The target was a glyoxalase-like domain protein.

Target sequence: MKTEASDCQLRVCLTVPDAVAALEWYANVFGGSEVMRMTYPGTEKIMHAEMKIGSSLLMICDEIADFVPRSARTLGNSPVTFMLYTADCDSLFERATASGAQVMMSPSDMFWGDRYCQVIDPFGNRWSLLTHKEDLSFEEMETRKNKFFASLEKSH

Starting minibinder sequence: SEYRRKPILSKLLFFIVFLGKKYQKIRGDNSEAARKEKAKLSYIVIESAKEVLKRAKTDEERNALYEILEAYFTPDEVEEYKRKAQQ

In silico complex, binder last:
């Protein structure tokens, strides 16, 4: 049956230094389910792999020097932050850090109504992990925003 | 689905280009090490071509493979690679 979806779909192919390890790490930490993997013929390097994390599909491949996009680890940074909404971001944060992720920000309630944390996975990629806590009106959000920034000024 | 098939085809074709460039860099080197590397590259090209032909649905997709082979290999090599890839 033909779907009523939009006329485009965004797909992400993430290049990592070790795709086999990444597939395992994302399965263990994010509860990802591997859909398939294929190596480059004649190698053990992953050419194309697919993993479902919740309702989203992530494509993953191995870094090969001078052939594919460089990994965040090789570049030493990443312009991308993955945002993962989950029912319990604290539990997810603990699993990630117990499994070797670097803490960038510990779980905290933010003025926009989410609980938020951020880690860098062992492959150099940035993940913000979020749990929606409150639906705020524009006015409520503005009030909390102003209090937040006012408190930062007092702390200096 | 086409969202899986086409990216895999594209990656295989780019990989064959990569292998062809490596082969060309050592084509004139007659050392034992170069002969072994050329044999290894030839094997991987054939296996990659098999994966392309397994997934190709159109003449345009098959012809993309043949054009790449012709760009990087001699006519005799292309004939061999096409024959073995169809086995």
């Amino acid at each position: 049956m033909k779907t009523e979806a939009s006329d485009c779909q965004l797909r992400v192919c993430l290049t990592v230094p070790d795709a086999v390890a990444a597939l395992e790490w994302y399965a263990n930490v994010f509860g990802g389910s591997e859909v398939m993997r294929m190596t480059y013929p004649g190698t053990e390097k992953i050419m194309h792999a697919e993993m479902k994390i919740g309702s989203s599909l992530l494509m993953i491949c191995d870094e090969i020097a001078d052939f594919v996009p460089r990994s965040a680890r090789t570049l030493g940074n990443s312009p991308v932050t993955f945002m993962l909404y989950t029912a319990d971001c604290d539990s997810l944060f603990e699993r990630a850090t117990a499994s070797g992720a670097q803490v960038m920000m510990s779980p905290s309630d933010m003025f926009w109504g989410d609980r938020y944390c951020q880690v860098i996975d062992p492959f150099g990629n940035r993940w913000s992990l979020l749990t929606h806590k409150e639906d705020l009106s524009f006015e409520e959000m503005e009030t909390r925003k102003n209090k937040f920034f006012a408190s930062l000024e007092k702390s200096h | 689905s086409e969202y899986r098939r086409k990216p895999i085809l594209s990656k295989l074709l780019f990989f064959i280009v990569f292998l062809g460039k490596k082969y060309q860099k050592i084509r004139g080197d007659n050392s034992e090490a170069a002969r072994k590397e050329k044999a290894k590259l030839s094997y991987i090209v054939i296996e990659s071509a098999k994966e392309v032909l397994k997934r190709a649905k159109t003449d345009e997709e098959r012809n993309a493979l043949y054009e790449i082979l012709e760009a990087y290999f001699t006519p005799d090599e292309v004939e061999e690679y096409k024959r073995k890839a169809q086995q």

Every structure and binding effect described here was predicted by computation, and none was measured.

The first design paired the binder edits R4L and S48Q, and the predicted effect on binding was strongly unfavorable. R4, on helix 1, had rested against target M36 and formed a salt bridge with target E50, while S48, on helix 2, had only grazed target P41. The edited binder could not be placed reliably. Losing the salt bridge was a plausible cause, though the larger glutamine may have contributed. The starting sequence remained the working design.

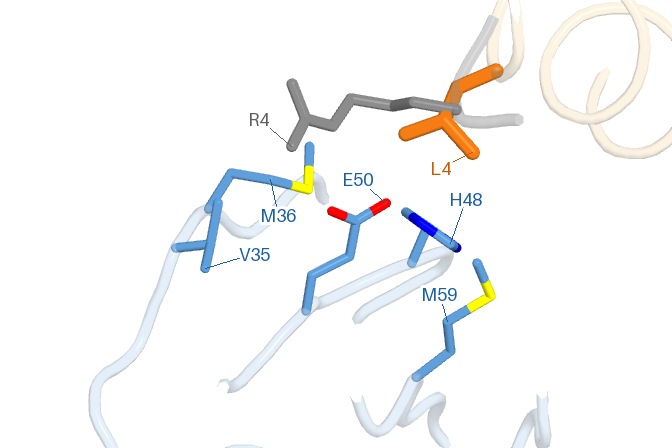
R4L near target M36, H48 and E50, with the old side chain in gray, the new one in orange and target residues in blue. The close-ups each come from a single predicted structure, whose polar contacts are dashed; the description keeps to bonds found in a majority of the models.

Y3Q with L12I seemed to diminish predicted affinity. On helix 1, Y3 had leaned on target R11, but glutamine found no lasting partner. L12 had spanned target M38, P41 and M47, whereas isoleucine reached only M47, suggesting that shape mattered as well as hydrophobicity. Binder F18 picked up target I64, but neither edit was kept.

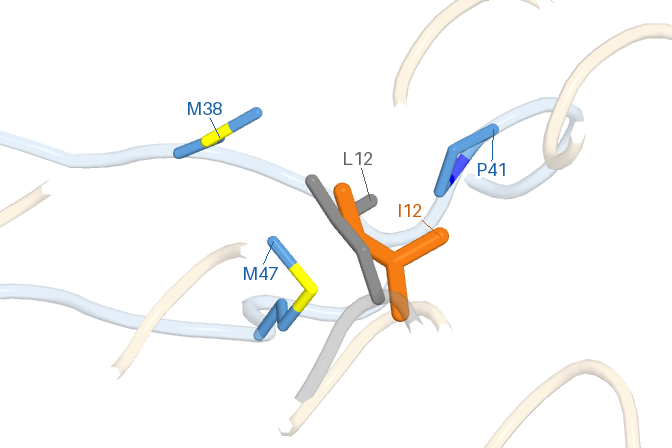
L12I beside target M38, P41 and M47.

With L12T and R55Q made, the binder was expected to bind worse. The small, polar threonine merely brushed target M47, and glutamine on helix 2 gave up R55's contact with target M38. Binder F15 also lost target P41, although binder F18 gained target I64. Poorer coverage of these nonpolar side chains probably explained the decline, and both edits were dropped.

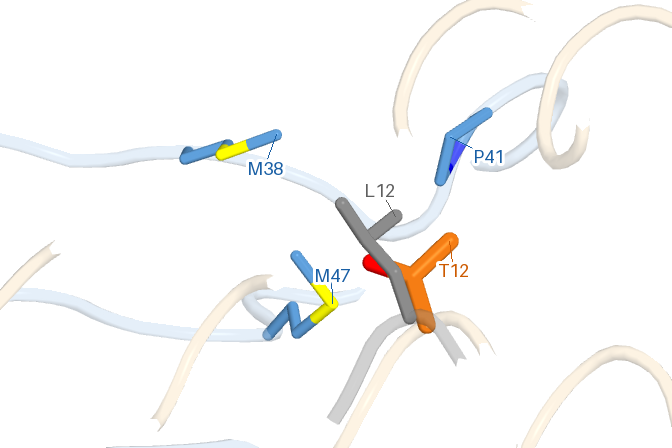
L12T with target M38, P41 and M47.

In the E47T design, the binder's modelled hold on the target was about the same. Threonine on helix 2 settled against target P41, which glutamate had hardly reached. The closer contact brought no clear benefit, so the working design stood.

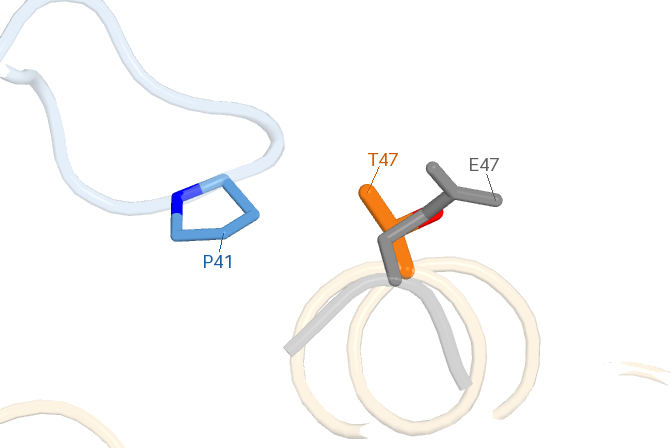
E47T next to target P41.

R4Y and F14L were evaluated together, and the computed call was unfavorable. Tyrosine still lay against target M36 and E50 but had no charge for a salt bridge, again hinting at the value of arginine. Leucine kept F14's contact with target F67, while binder I8 lost target H48. Neither edit went forward.

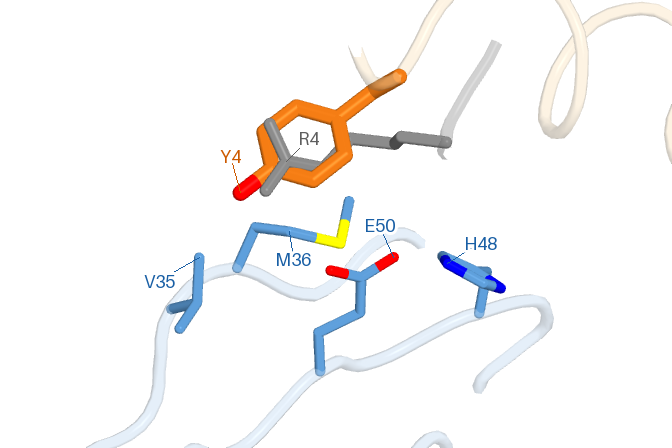
R4Y among target V35, M36, H48 and E50.

P7G with E51N appeared to leave predicted affinity roughly intact. Neither proline nor glycine at position 7 of helix 1 engaged the target consistently. On helix 2, asparagine met target M38 as glutamate had, so that contact apparently needed no charge. Binder F18 gained target I64, but the working design stayed as it was.

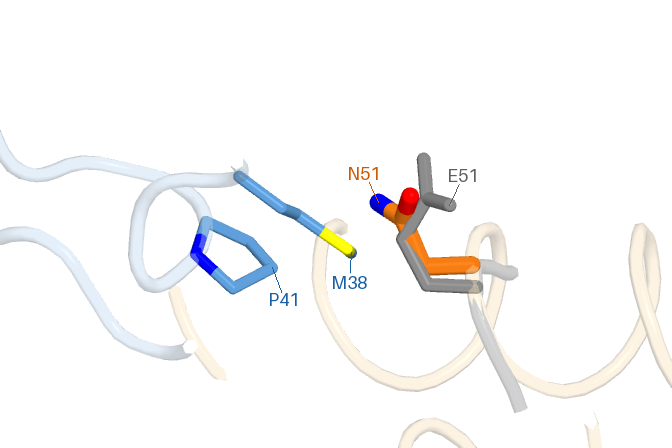
E51N beside target M38 and P41.

Given L12K and R55V, the binder was predicted to bind worse. Lysine retained only target M47, valine made no stable contact, and binder E51 also came away from target M38. Uncovering that methionine and putting a charge in nonpolar surroundings were both likely costs. The pair was set aside.

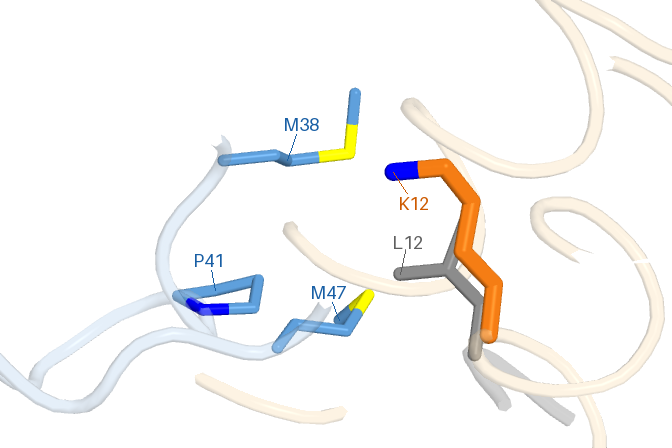
L12K near target M38, P41 and M47.

In the F15E design, the computed hold on the target was far weaker. The F15 ring on helix 1 had nestled among target Y40, P41 and F67, and with glutamate no dependable bound arrangement emerged. This cluster of rings presumably offered little to compensate for burying a carboxylate. Phenylalanine stayed.

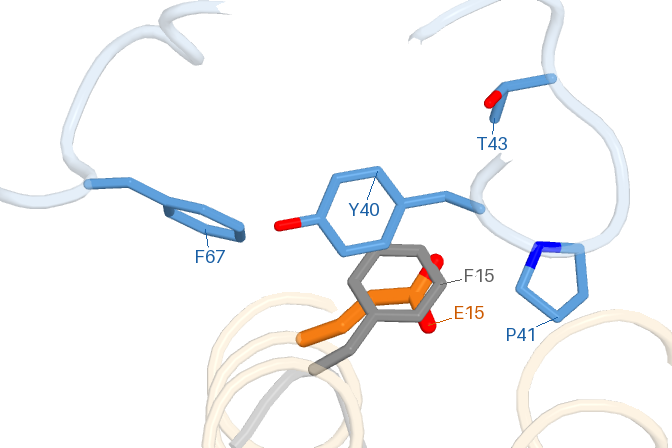
F15E among target Y40, P41, T43 and F67.

For F18Y with E47L, the predicted effect on binding was favorable. Tyrosine on helix 1 preserved the aromatic contact with target F67. Leucine on helix 2 skimmed target P41 and G42, where glutamate had skimmed only P41. These small differences did not explain the gain or show which edit supplied it. Both entered the working design.

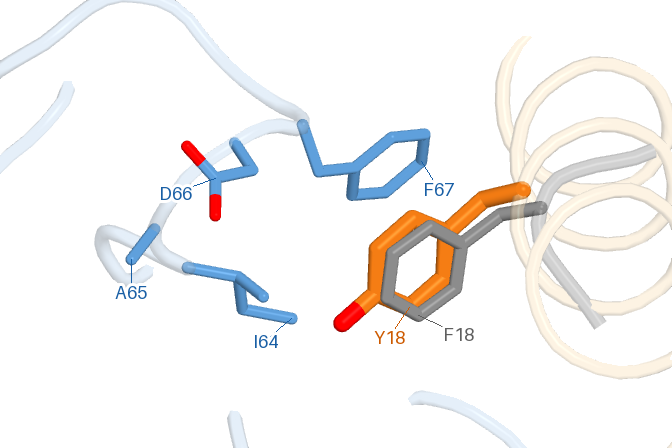
F18Y alongside target I64, A65, D66 and F67.

F14N, made on that new background, seemed to enhance predicted affinity. Asparagine on helix 1 lay against target F67 just as phenylalanine had, so the contacts left the improvement unexplained. This position apparently did not require an aromatic ring, and N14 was carried forward.

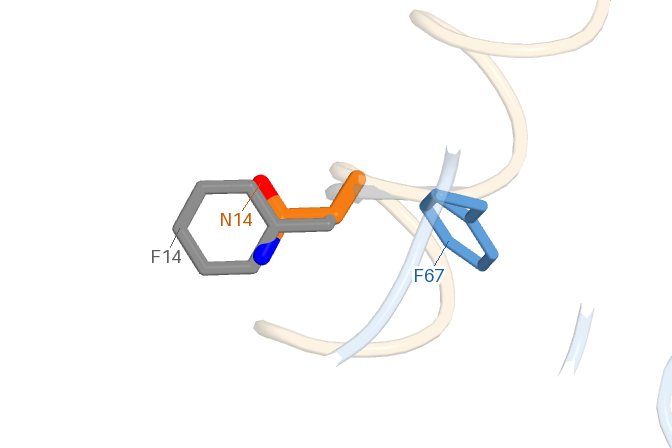
F14N beside target F67.

Once K11L and F15L were made, the binder was expected to bind far worse. K11, on helix 1, had lain along target M47 and hydrogen-bonded to its backbone and to target H48. Leucine touched both residues, but its side chain could form neither bond. L15 kept target Y40 and F67 but lost P41. Binder Y3, I8 and E51 also parted from target Q9, H48 and M38, respectively. Either edit could have driven the decline, and both were discarded.

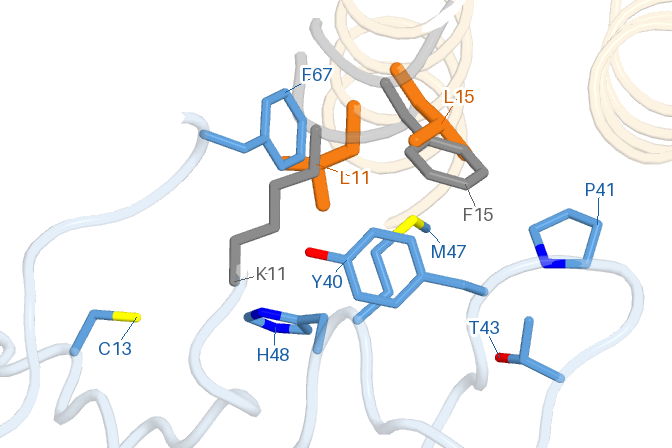
K11L and F15L with target Y40, P41, M47, H48 and F67.

In the design carrying P7L and I46V, the modelled hold was stronger. Proline had scarcely reached target H48, whereas leucine sat against both H48 and M59. Binder K11 added packing against target H48, while binder I8 lost it and binder Y3 left target Q9. Position 46, on helix 2, had no persistent target contact before or after. Leucine, with its longer reach and better fit to a helix, was the likelier contributor, but it was never tested alone. Both edits joined the working design.

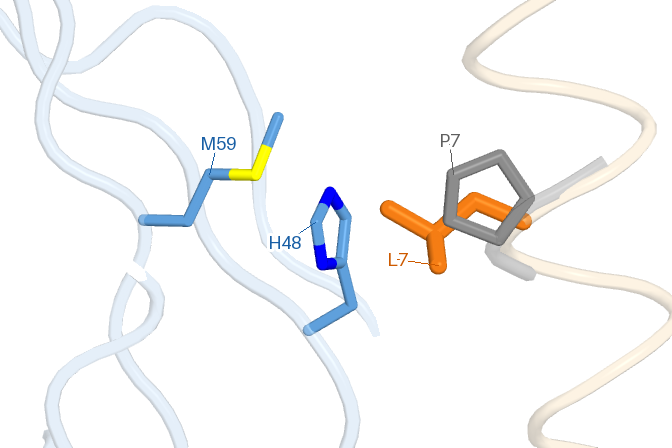
P7L next to target H48 and M59.

L12N was evaluated on its own, and the prediction was unfavorable. Asparagine kept target M47 but let go of M38 and P41, and binder E51 lost target M38 too. This isolated a cost at position 12, probably because a short polar amide could not replace leucine across a nonpolar patch. L12 was retained.

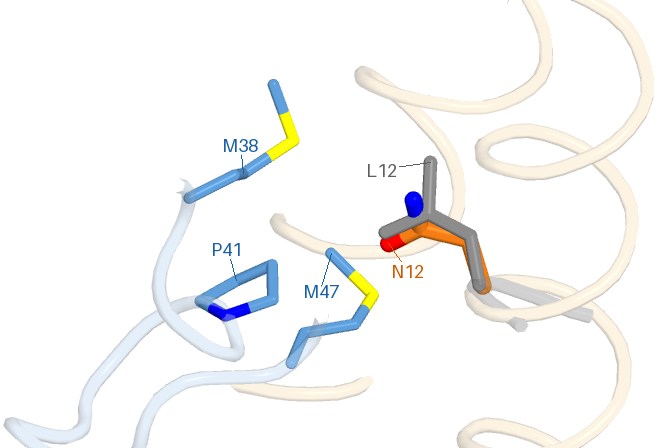
L12N beside target M38, P41 and M47.

L12I with E51R appeared to lower computed affinity. Arginine traded glutamate's contact with target M38 for packing against target P41 and a hydrogen bond to the backbone of target T39. Isoleucine again reached only target M47, and binder R4 lost target M36. The new bond apparently could not offset these losses, and the working design was unchanged.

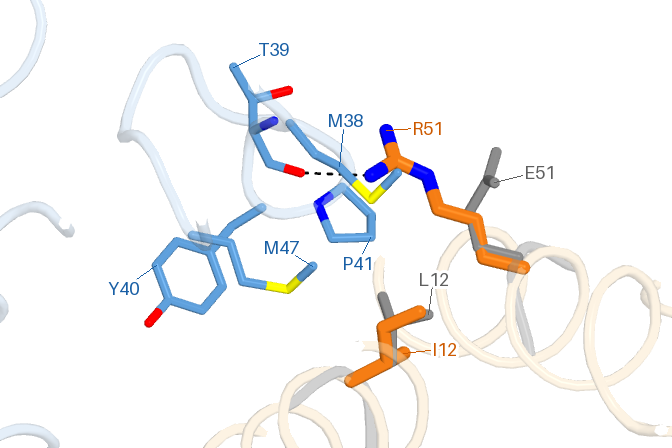
E51R and L12I near target M38, T39, P41 and M47.

With I8V and L12H in helix 1, the binder was predicted to bind much worse. Valine preserved I8's contact with target M38. Histidine held target P41 and M47 but lost M38, as did binder E51 and R55. The broad retreat from that methionine may have accounted for the size of the drop. Neither edit was adopted.

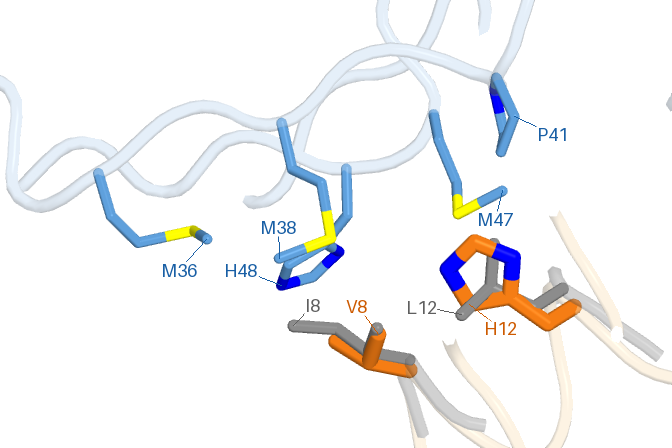
L12H and I8V among target M36, M38, P41, M47 and H48.

In the K11A design, the binder's predicted hold was weaker. Alanine still touched target M47, but the hydrogen bonds to that residue's backbone and to target H48 vanished. Packing against target H48 was lost from both this position and binder L7. As with K11L, nonpolar contact seemed a poor substitute for lysine's reach and hydrogen bonding, so K11 stayed.

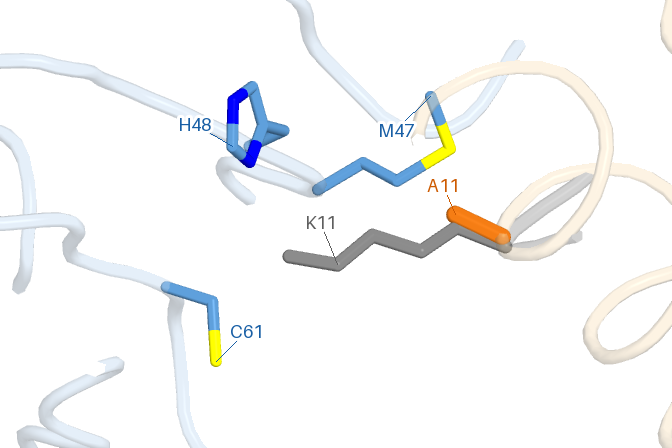
K11A with target M47, H48 and C61.

The best design overall thus carried P7L, F14N, F18Y, I46V and E47L. It was predicted to bind far better than the starting design, and its interface was modelled with confidence.

Final sequence: SEYRRKLILSKLLNFIVYLGKKYQKIRGDNSEAARKEKAKLSYIVVLSAKEVLKRAKTDEERNALYEILEAYFTPDEVEEYKRKAQQ

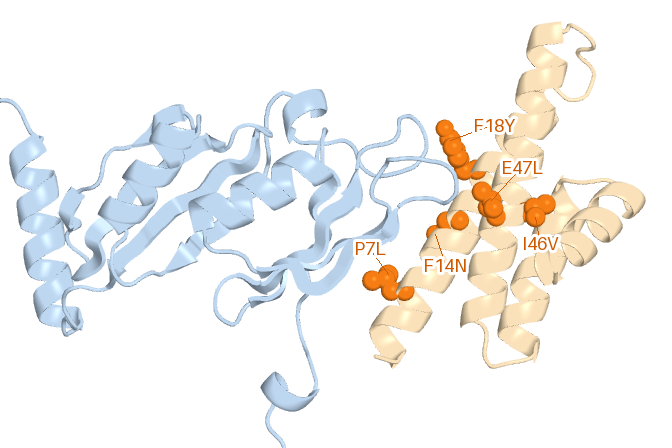
The whole final complex, with the target in pale blue, the binder in pale orange and side chains that differ from the start as orange spheres.

Taken together, the predictions favored an interface carried mainly by binder helix 1. Its nonpolar center needed leucine at position 12, across target M38, P41 and M47, and phenylalanine at 15, among target Y40, P41 and F67. Binder I8, with E51 and R55 from helix 2, helped cover target M38. The preferred polar anchors were arginine at 4, paired with target E50, and lysine at 11, hydrogen-bonded to target H48 and the M47 backbone.

Around that center, the predictions favored asparagine over phenylalanine at binder position 14. They also favored leucine at 7 against target H48 and M59, tyrosine at 18 against target I64 and F67, and leucine at 47 against target P41, although each of these arrived in a paired edit. The changes to avoid, by the same predictions, were putting an acidic side chain at binder position 15, removing the basic side chains at 4 or 11, and replacing L12 with anything polar or charged, or even with its isomer isoleucine.